The starting design is an 89-residue minibinder that lays two helices across the strands and neighboring loops of its target, a MoaD/ThiS family protein from the TACK group.

Target sequence: MKLTILFFSLFREYLGVDKIELDFNNPVSLREVLDFIDSRFNGKLSKLILNRDGSLRSDVHIVVNMNRINPMDSSKIILSDGDVIAILPAPAGG

Starting design: DLLKALKGYIKRLKRLIKKKLKKGEEVTDEQLGIVKNIVEIASKDLNEYVKKNKIKPEEEKLIKELRKEMKELFEKVKELQEKNEKKKQ

Modelled complex:
Amino acid sequence: MKLTILFFSLFREYLGVDKIELDFNNPVSLREVLDFIDSRFNGKLSKLILNRDGSLRSDVHIVVNMNRINPMDSSKIILSDGDVIAILPAPAGG
Amino acid sequence: DLLKALKGYIKRLKRLIKKKLKKGEEVTDEQLGIVKNIVEIASKDLNEYVKKNKIKPEEEKLIKELRKEMKELFEKVKELQEKNEKKKQ
Repeated sequence: MKLTILFFSLFREYLGVDKIELDFNNPVSLREVLDFIDSRFNGKLSKLILNRDGSLRSDVHIVVNMNRINPMDSSKIILSDGDVIAILPAPAGG
Repeated sequence: DLLKALKGYIKRLKRLIKKKLKKGEEVTDEQLGIVKNIVEIASKDLNEYVKKNKIKPEEEKLIKELRKEMKELFEKVKELQEKNEKKKQ
């Protein structure tokens, strides 16, 4: 099962990476993928996207394909082969 | 690697929208807003890439194709937003 994670704008610059390609032999949740990536970046991802209480910052969107995801639901989101997870800033003015 | 990442994502978004429409499924206003935002951000990141780098000949073709695909997706989003707006009347 192949997944692509894309970072845009300031997230791309801060993390120093455009994309991450992952290949799992088993089904994984969005939560498991985010935790895996955050560990790889020594907690830098969670510092960029989460408030201290663990909620998503209001200026961040996490998108699976074209669906915006609430991180509180991330353990319920099971990923499929070829899914794209995008991390991007929320629209200007918001 | 930015160009490949953007091209792959834009193509996937176009395919998902096309698939939903073939099944008679609605692309929601929230989904359309997200796709529009993605196209806008991708265009901005592409423009910055072009400003900051010397563009190789093979990249010129990829950039032209990518801009065309982003424009097409943006226009499709606008079309669907208009259709959804009429349904609310």

On helix 1, binder Y9 rests on target L6, F8, N65, V84 and A86. On helix 2, binder I41 meets target F8, L88 and P89, while binder D45 makes polar contacts with target S9 and R12. Side chains from both helices surround target M66.

All structures and outcomes here come from computational prediction and assessment of the interface, not from measurement. Substitutions always refer to the binder, and each mutant is built on and compared with the working design, the best so far.

## Mutant 1: Y9P+Q31E+K52A

Besides its packing, binder Y9 hydrogen-bonds to the backbone of target N65. Binder Q31 touches target M66 and bonds to N67, and binder K52 grazes target E13. According to the structural model, Y9P+Q31E+K52A decreases binding.

Proline reaches only target L6 and V84, and both hydrogen bonds disappear. Trading a broad ring for a helix-straining residue is a likely cost, though the substitutions are not separated.

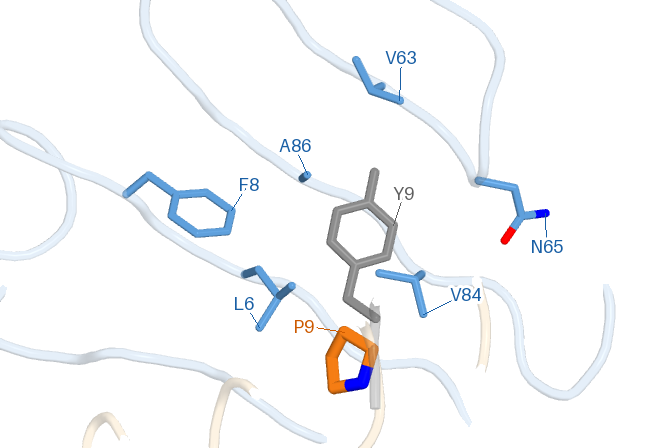
Y9P, with the old side chain in gray, the new one in orange, and target residues including L6, F8, N65 and V84 in blue. These views use one predicted model apiece and draw its polar contacts as dashes; the text counts only contacts that most of the models share.

## Mutant 2: I41V

Binder I41 sits against target F8, L88 and P89. The I41V variant is predicted to perform better than the starting design, and it becomes the working design.

Valine keeps the same partners with one carbon fewer. The contacts alone do not explain the gain, but a smaller branched side chain may fit this hydrophobic patch more comfortably.

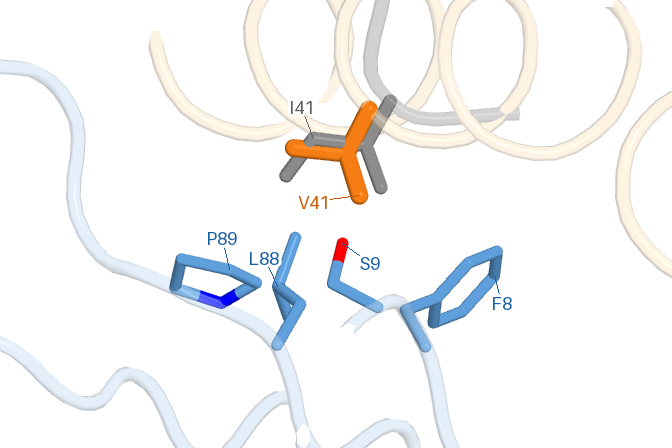
I41V beside target F8, S9, L88 and P89.

## Mutant 3: D1S+Y9F

Binder D1, at the N-terminus, brushes target D18 and K19, while binder Y9 bonds to the target N65 backbone. For predicted binding, D1S+Y9F is about neutral and is not kept.

Serine has no steady partner. Phenylalanine loses target N65 but still covers L6, F8, V84 and A86, suggesting that the ring matters more than its hydroxyl.

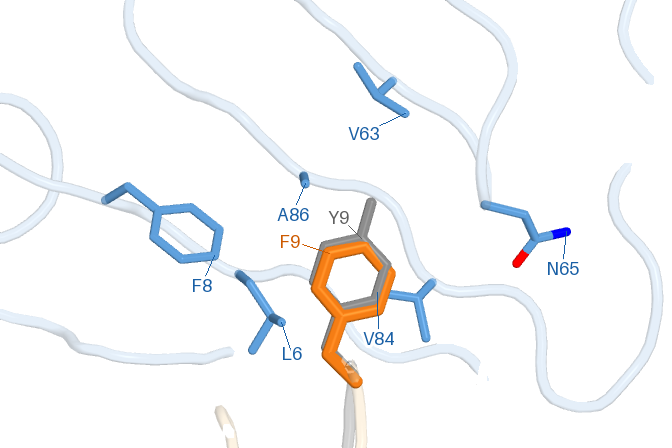
Y9F among target L6, F8, N65, V84 and A86.

## Mutant 4: E30A+I38L

On helix 2, binder E30 forms a salt bridge with target R68, and binder I38 lightly touches target V63, N65 and L88. The prediction for E30A+I38L is a probable impairment.

Alanine cannot make the bridge, and leucine settles against target L88. Either the lost charge or the altered branching could be responsible.

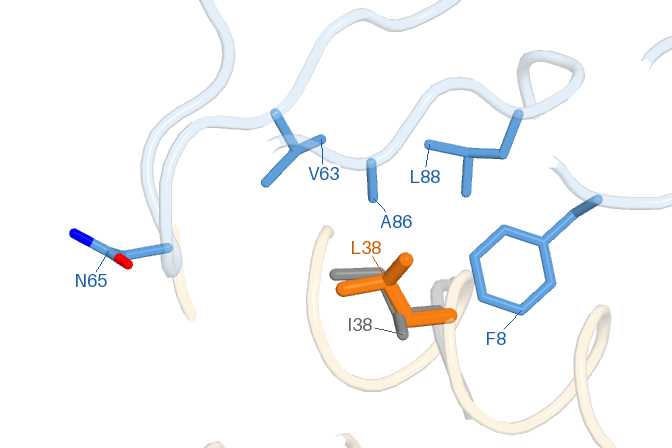
I38L near target F8, V63, N65 and L88.

## Mutant 5: D1S+R12K

Binder D1 grazes target D18 and K19. Binder R12, on helix 1, hydrogen-bonds to target N65 and the G82 backbone, pairs with D83 and rests on V84. D1S+R12K is computed to be favorable for binding, and both substitutions are carried forward.

Serine only brushes target D18, and lysine retains just the target G82 and V84 contacts. These thinner contacts do not explain the gain, and neither substitution can take sole credit.

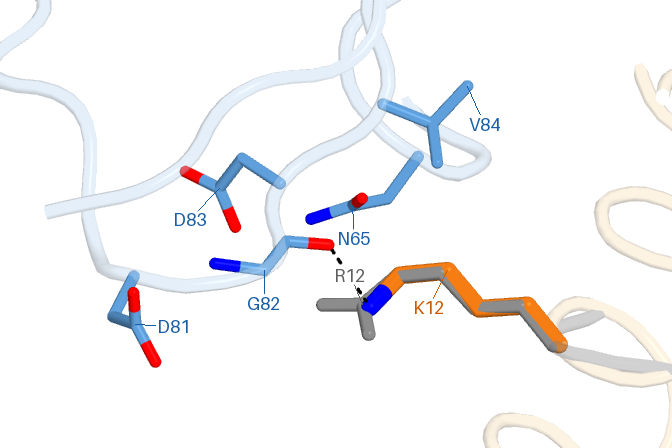
R12K facing target N65, G82, D83 and V84.

## Mutant 6: S1K+L2Y+K12R

Binder S1 lies near target D18, and binder L2 touches target R12 and bonds through its backbone to D18. Binder K12 meets target G82 and V84. If S1K+L2Y+K12R is made, the binder is expected to bind far worse.

The new lysine skims target D18 and K19, and arginine recovers target N65 and D83. Tyrosine lies against target R12 and D18 without the backbone bond, so bulk near the terminus may contribute to the loss.

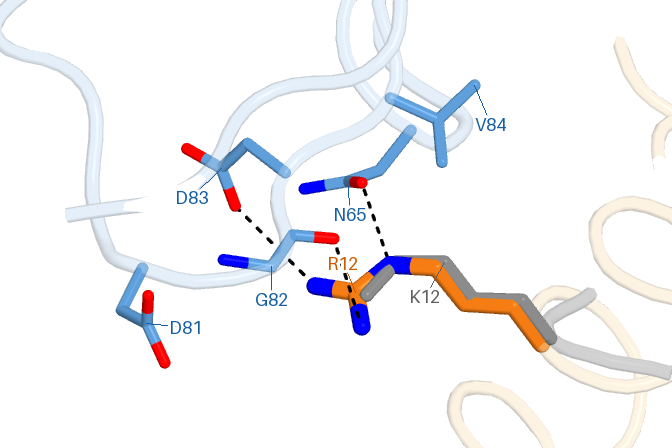
K12R beside target N65, G82, D83 and V84.

## Mutant 7: L13V

Binder L13, on helix 1, leans on target M66. According to the structural model, L13V leaves binding essentially unaffected, and leucine stays.

Valine only grazes target N65, but binder I17 and I34 now reach target M66. These neighbors may compensate for the shorter side chain.

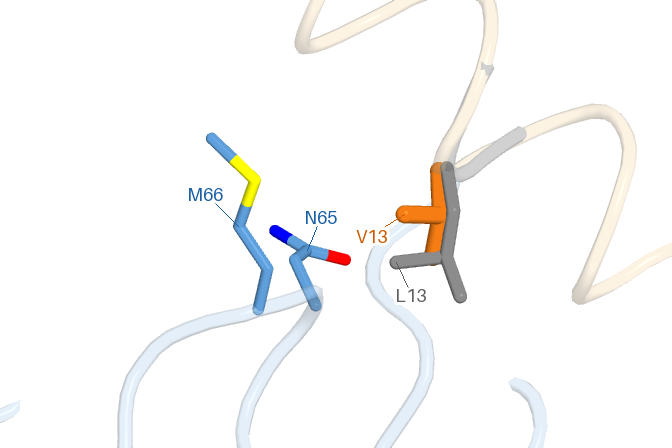
L13V next to target N65 and M66.

## Mutant 8: L2M+K12N

Binder L2 contacts target R12 and D18, while binder K12 bonds to the target G82 backbone and lies across V84. The L2M+K12N variant is predicted to perform worse than the working design.

Methionine preserves the leucine's contacts and adds packing against target D18. Asparagine loses target G82 and hardly reaches V84, so its shortness is a plausible cause.

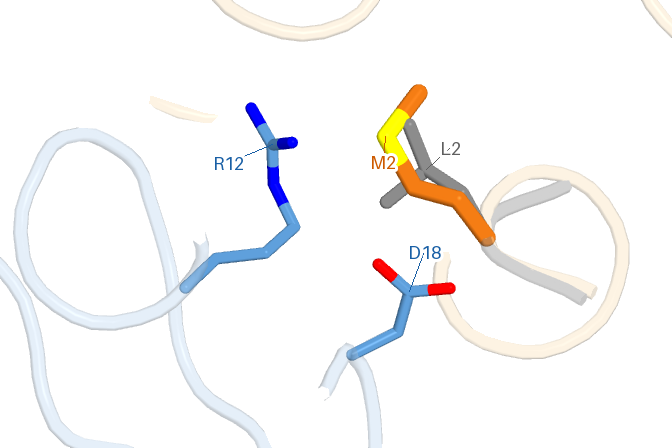
L2M alongside target R12 and D18.

## Mutant 9: D45Q

Binder D45 hydrogen-bonds to both the backbone and side chain of target S9 and forms a salt bridge with target R12. For modelled binding, D45Q is detrimental.

Glutamine keeps the backbone bond and touches target F8 and R12, but loses the side-chain bond and the bridge. Because this substitution stands alone, it is good evidence that the site prefers a short, negatively charged group.

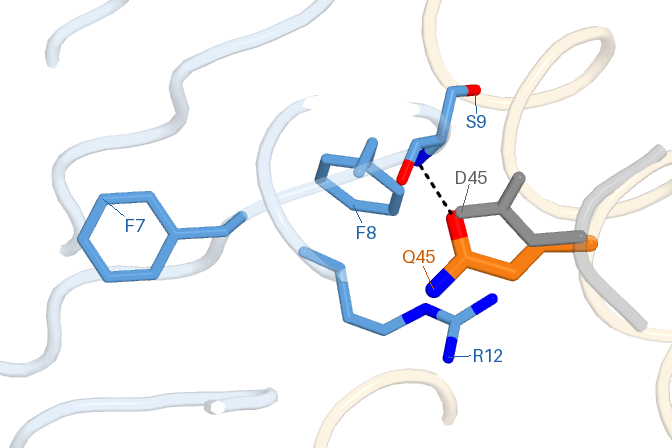
D45Q with target F8, S9 and R12.

## Mutant 10: A5N+I34T+A42S

Binder A5 is in faint contact with target L6 and K19, as is binder A42 with target F8. Binder I34 rests on target H61, V63 and R68. The prediction for A5N+I34T+A42S is a probable improvement, and all three join the working design.

Asparagine packs against target L6 and K19 and hydrogen-bonds to the latter. Threonine keeps only target V63, and serine stays marginal. The new bond may help, although its effect is not isolated. The gain comes despite losing the bridge from binder E30 to target R68, which therefore seems dispensable here.

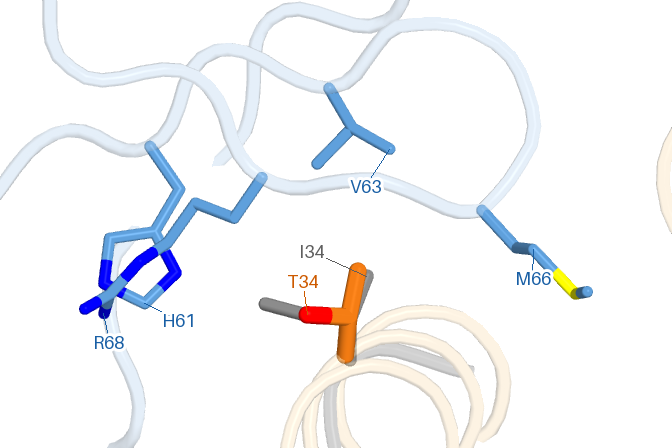
I34T among target H61, V63, M66 and R68.

## Mutant 11: N37D+V41L

Binder N37 bonds to the backbone of target P89 and touches P91. One turn along helix 2, binder V41 meets target F8, L88 and P89. N37D+V41L is computed to be strongly unfavorable for binding.

Aspartate makes no lasting contact, probably because it cannot donate a hydrogen bond to a backbone carbonyl. Leucine loses target F8, consistent with a site that suits compact valine.

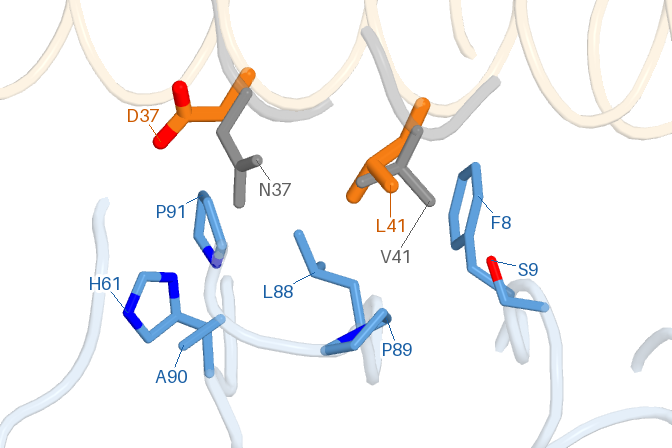
N37D and V41L against target F8, L88, P89 and P91.

## Mutant 12: S1N

Binder S1 has only a glancing contact with target D18. If S1N is made, the binder is expected to bind about equally well, so serine remains.

Asparagine makes the same faint contact. This terminal position probably lies too far out to contribute much.

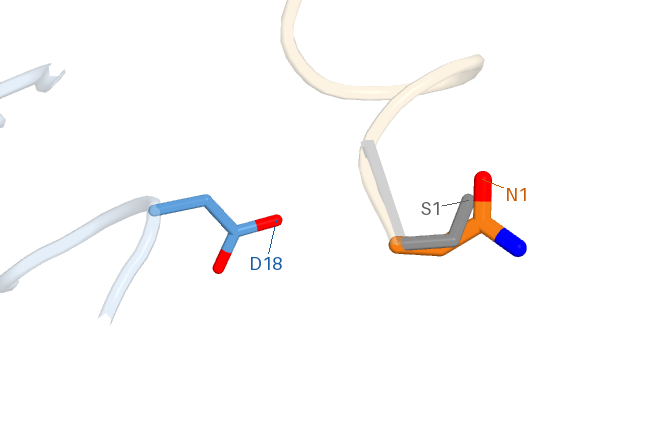
S1N near target D18.

## Mutant 13: L6I

Binder L6, on helix 1, lies against target F8. According to the structural model, L6I leaves binding about the same, and it is not adopted.

Isoleucine only skims the ring. Looser packing may be tolerated because binder Y9 and V41 also cover target F8.

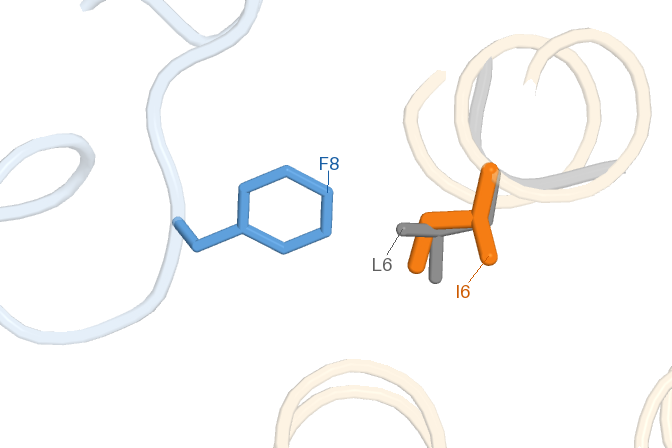
Binder substitution L6I beside target F8.

## Mutant 14: K12Q+K20F+N37M

Binder K12 meets target G82 and V84, binder K20 touches target M66, and binder N37 holds target P89 and P91. The K12Q+K20F+N37M variant is predicted to perform worse than the working design.

Glutamine and phenylalanine preserve their predecessors' contacts. Methionine spreads over target H61, R68 and P91 but gives up the P89 bond, and binder Y9 loses its bond to target N65. The added packing apparently fails to offset such losses.

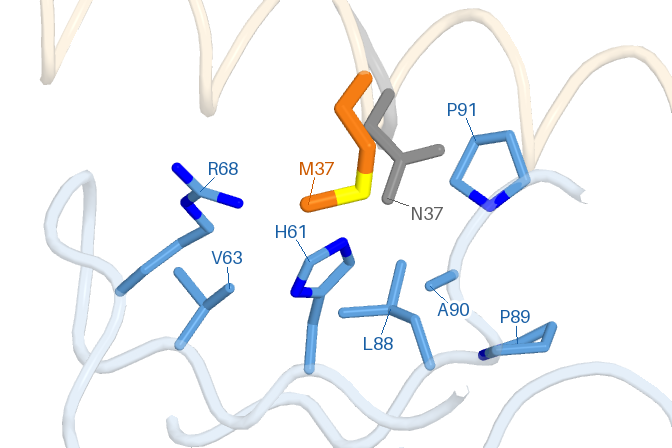
N37M among target H61, R68, P89 and P91.

## Mutant 15: K20R+N37H+S42Q

Binder K20 rests on target M66, binder N37 bonds to the target P89 backbone, and binder S42 grazes target F8. For predicted binding, K20R+N37H+S42Q is detrimental.

Arginine keeps target M66, histidine keeps the bond while touching target L88, A90 and P91, and glutamine reaches target F8. These contacts offer no clear explanation for the decline.

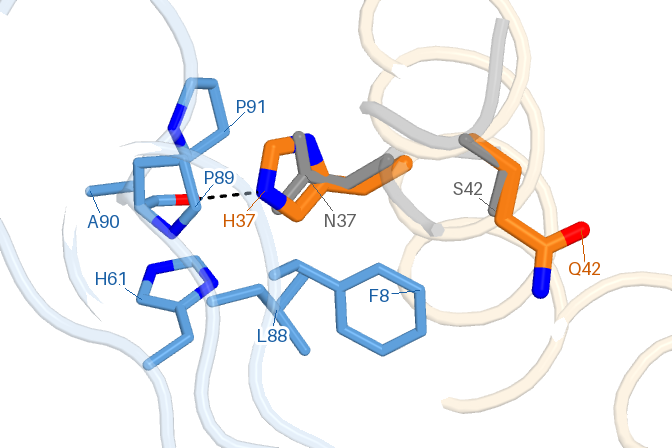
N37H and S42Q with target F8, L88, P89, A90 and P91.

## Mutant 16: V41P+S42R

Binder V41 occupies the patch formed by target F8, L88 and P89, with binder S42 at its edge. The prediction for V41P+S42R is a probable impairment, and a large one.

Arginine touches target F8 and bonds to S9, but proline has no stable contact with the patch. Lost hydrophobic packing and a disturbed helix 2 are likely contributors, since proline lacks the backbone NH that a helix uses.

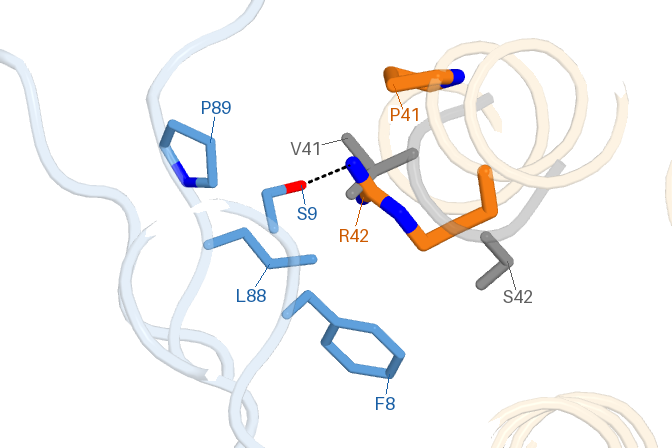
V41P and S42R facing target F8, S9, L88 and P89.

## Mutant 17: L6E+Y9V+V35L

Binder L6 touches target F8, binder Y9 spans target L6, F8, V84 and A86 and bonds to N65, and binder V35 meets target M66. L6E+Y9V+V35L is modelled as highly unfavorable for binding.

Glutamate adds a salt bridge to target R12 and leucine keeps target M66, but valine reaches only target L6. As in mutant 1, removing the ring probably leaves much of the strand surface uncovered.

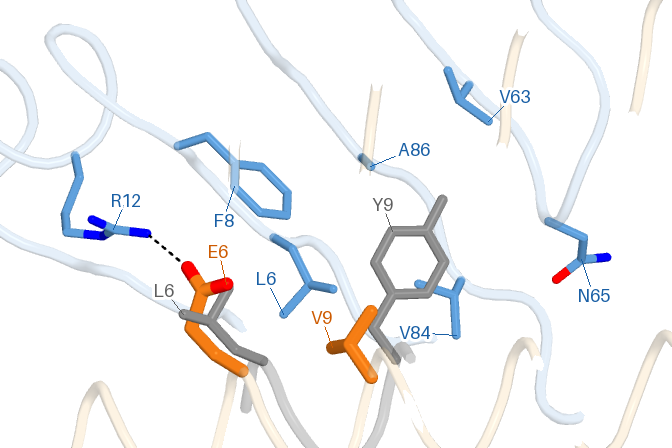
L6E and Y9V opposite target L6, F8, R12, V84 and A86.

## Mutant 18: K12Y+I17M+D45S

Binder K12 contacts target G82 and V84, binder I17 brushes target M66, and binder D45 engages target S9 and R12. If K12Y+I17M+D45S is made, the binder is expected to bind much worse.

Tyrosine exchanges the target G82 bond for one to N65, and methionine settles on target M66. Serine loses the aspartate's hydrogen bonds and salt bridge, which mutant 9 suggests is part of the cost.

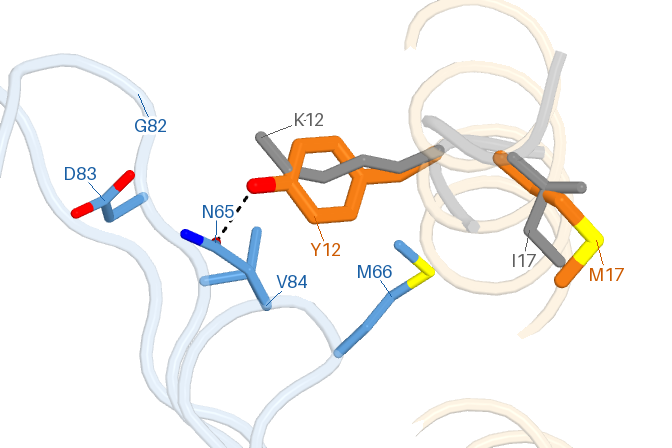
K12Y and I17M near target N65, M66, G82 and V84.

## Mutant 19: L6F+Q31D+I38F

Binder L6 lies on target F8, binder Q31 touches target M66 and bonds to N67, and binder I38 skims target V63, N65 and L88. According to the structural model, L6F+Q31D+I38F decreases binding.

Both new rings meet target F8, while aspartate keeps target M66 but loses N67. Crowding around target F8 or the missing hydrogen bond could account for the result.

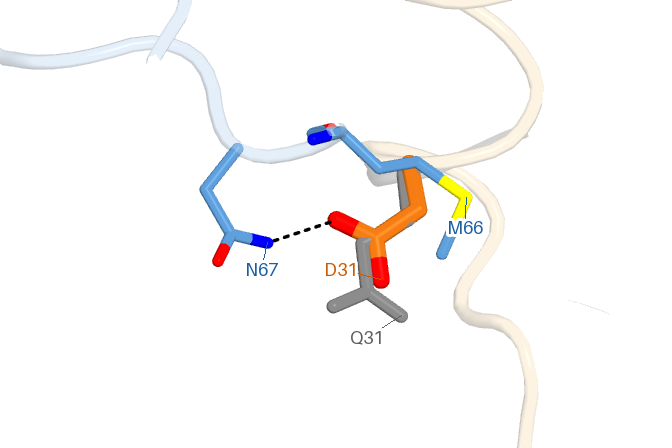
Q31D beside target M66 and N67.

## The resulting design

The best design overall is mutant 10, which carries D1S+A5N+R12K+I34T+I41V+A42S relative to the start. It is predicted to bind far better than the starting design, and its interface is modelled with confidence.

Final design: SLLKNLKGYIKKLKRLIKKKLKKGEEVTDEQLGTVKNIVEVSSKDLNEYVKKNKIKPEEEKLIKELRKEMKELFEKVKELQEKNEKKKQ

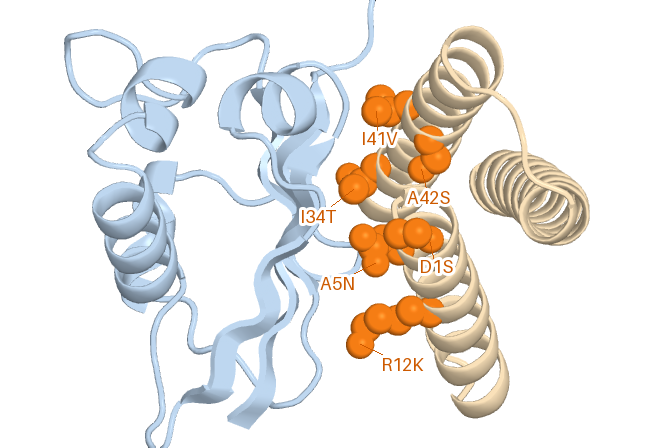
The whole final complex, with the target in pale blue, the binder in pale orange and side chains that differ from the start as orange spheres.

## What this target wants

The predictions favor closely fitted hydrophobic cover around target F8. That means an aromatic ring at binder position 9, extending over target L6, V84 and A86, and a compact valine at binder position 41, against target L88 and P89. I41V is the only substitution shown to help on its own.

Around this core, they favor specific polar partners: aspartate at binder 45 for target S9 and R12, and asparagine at binder 37 for the target P89 backbone. The support for that asparagine comes from combined substitutions, as it does for asparagine at binder 5 facing target K19, lysine at binder 12 reaching target G82, and glutamine at binder 31 bonding to target N67.

Binder positions 1, 6 and 13 tolerate conservative changes. The predictions argue against proline in the contact helices, removing the ring at 9, removing the charge at 45, and enlarging 41. They also caution against adding bulk merely to touch more of the target, since several mutants gain contacts yet are predicted to bind worse.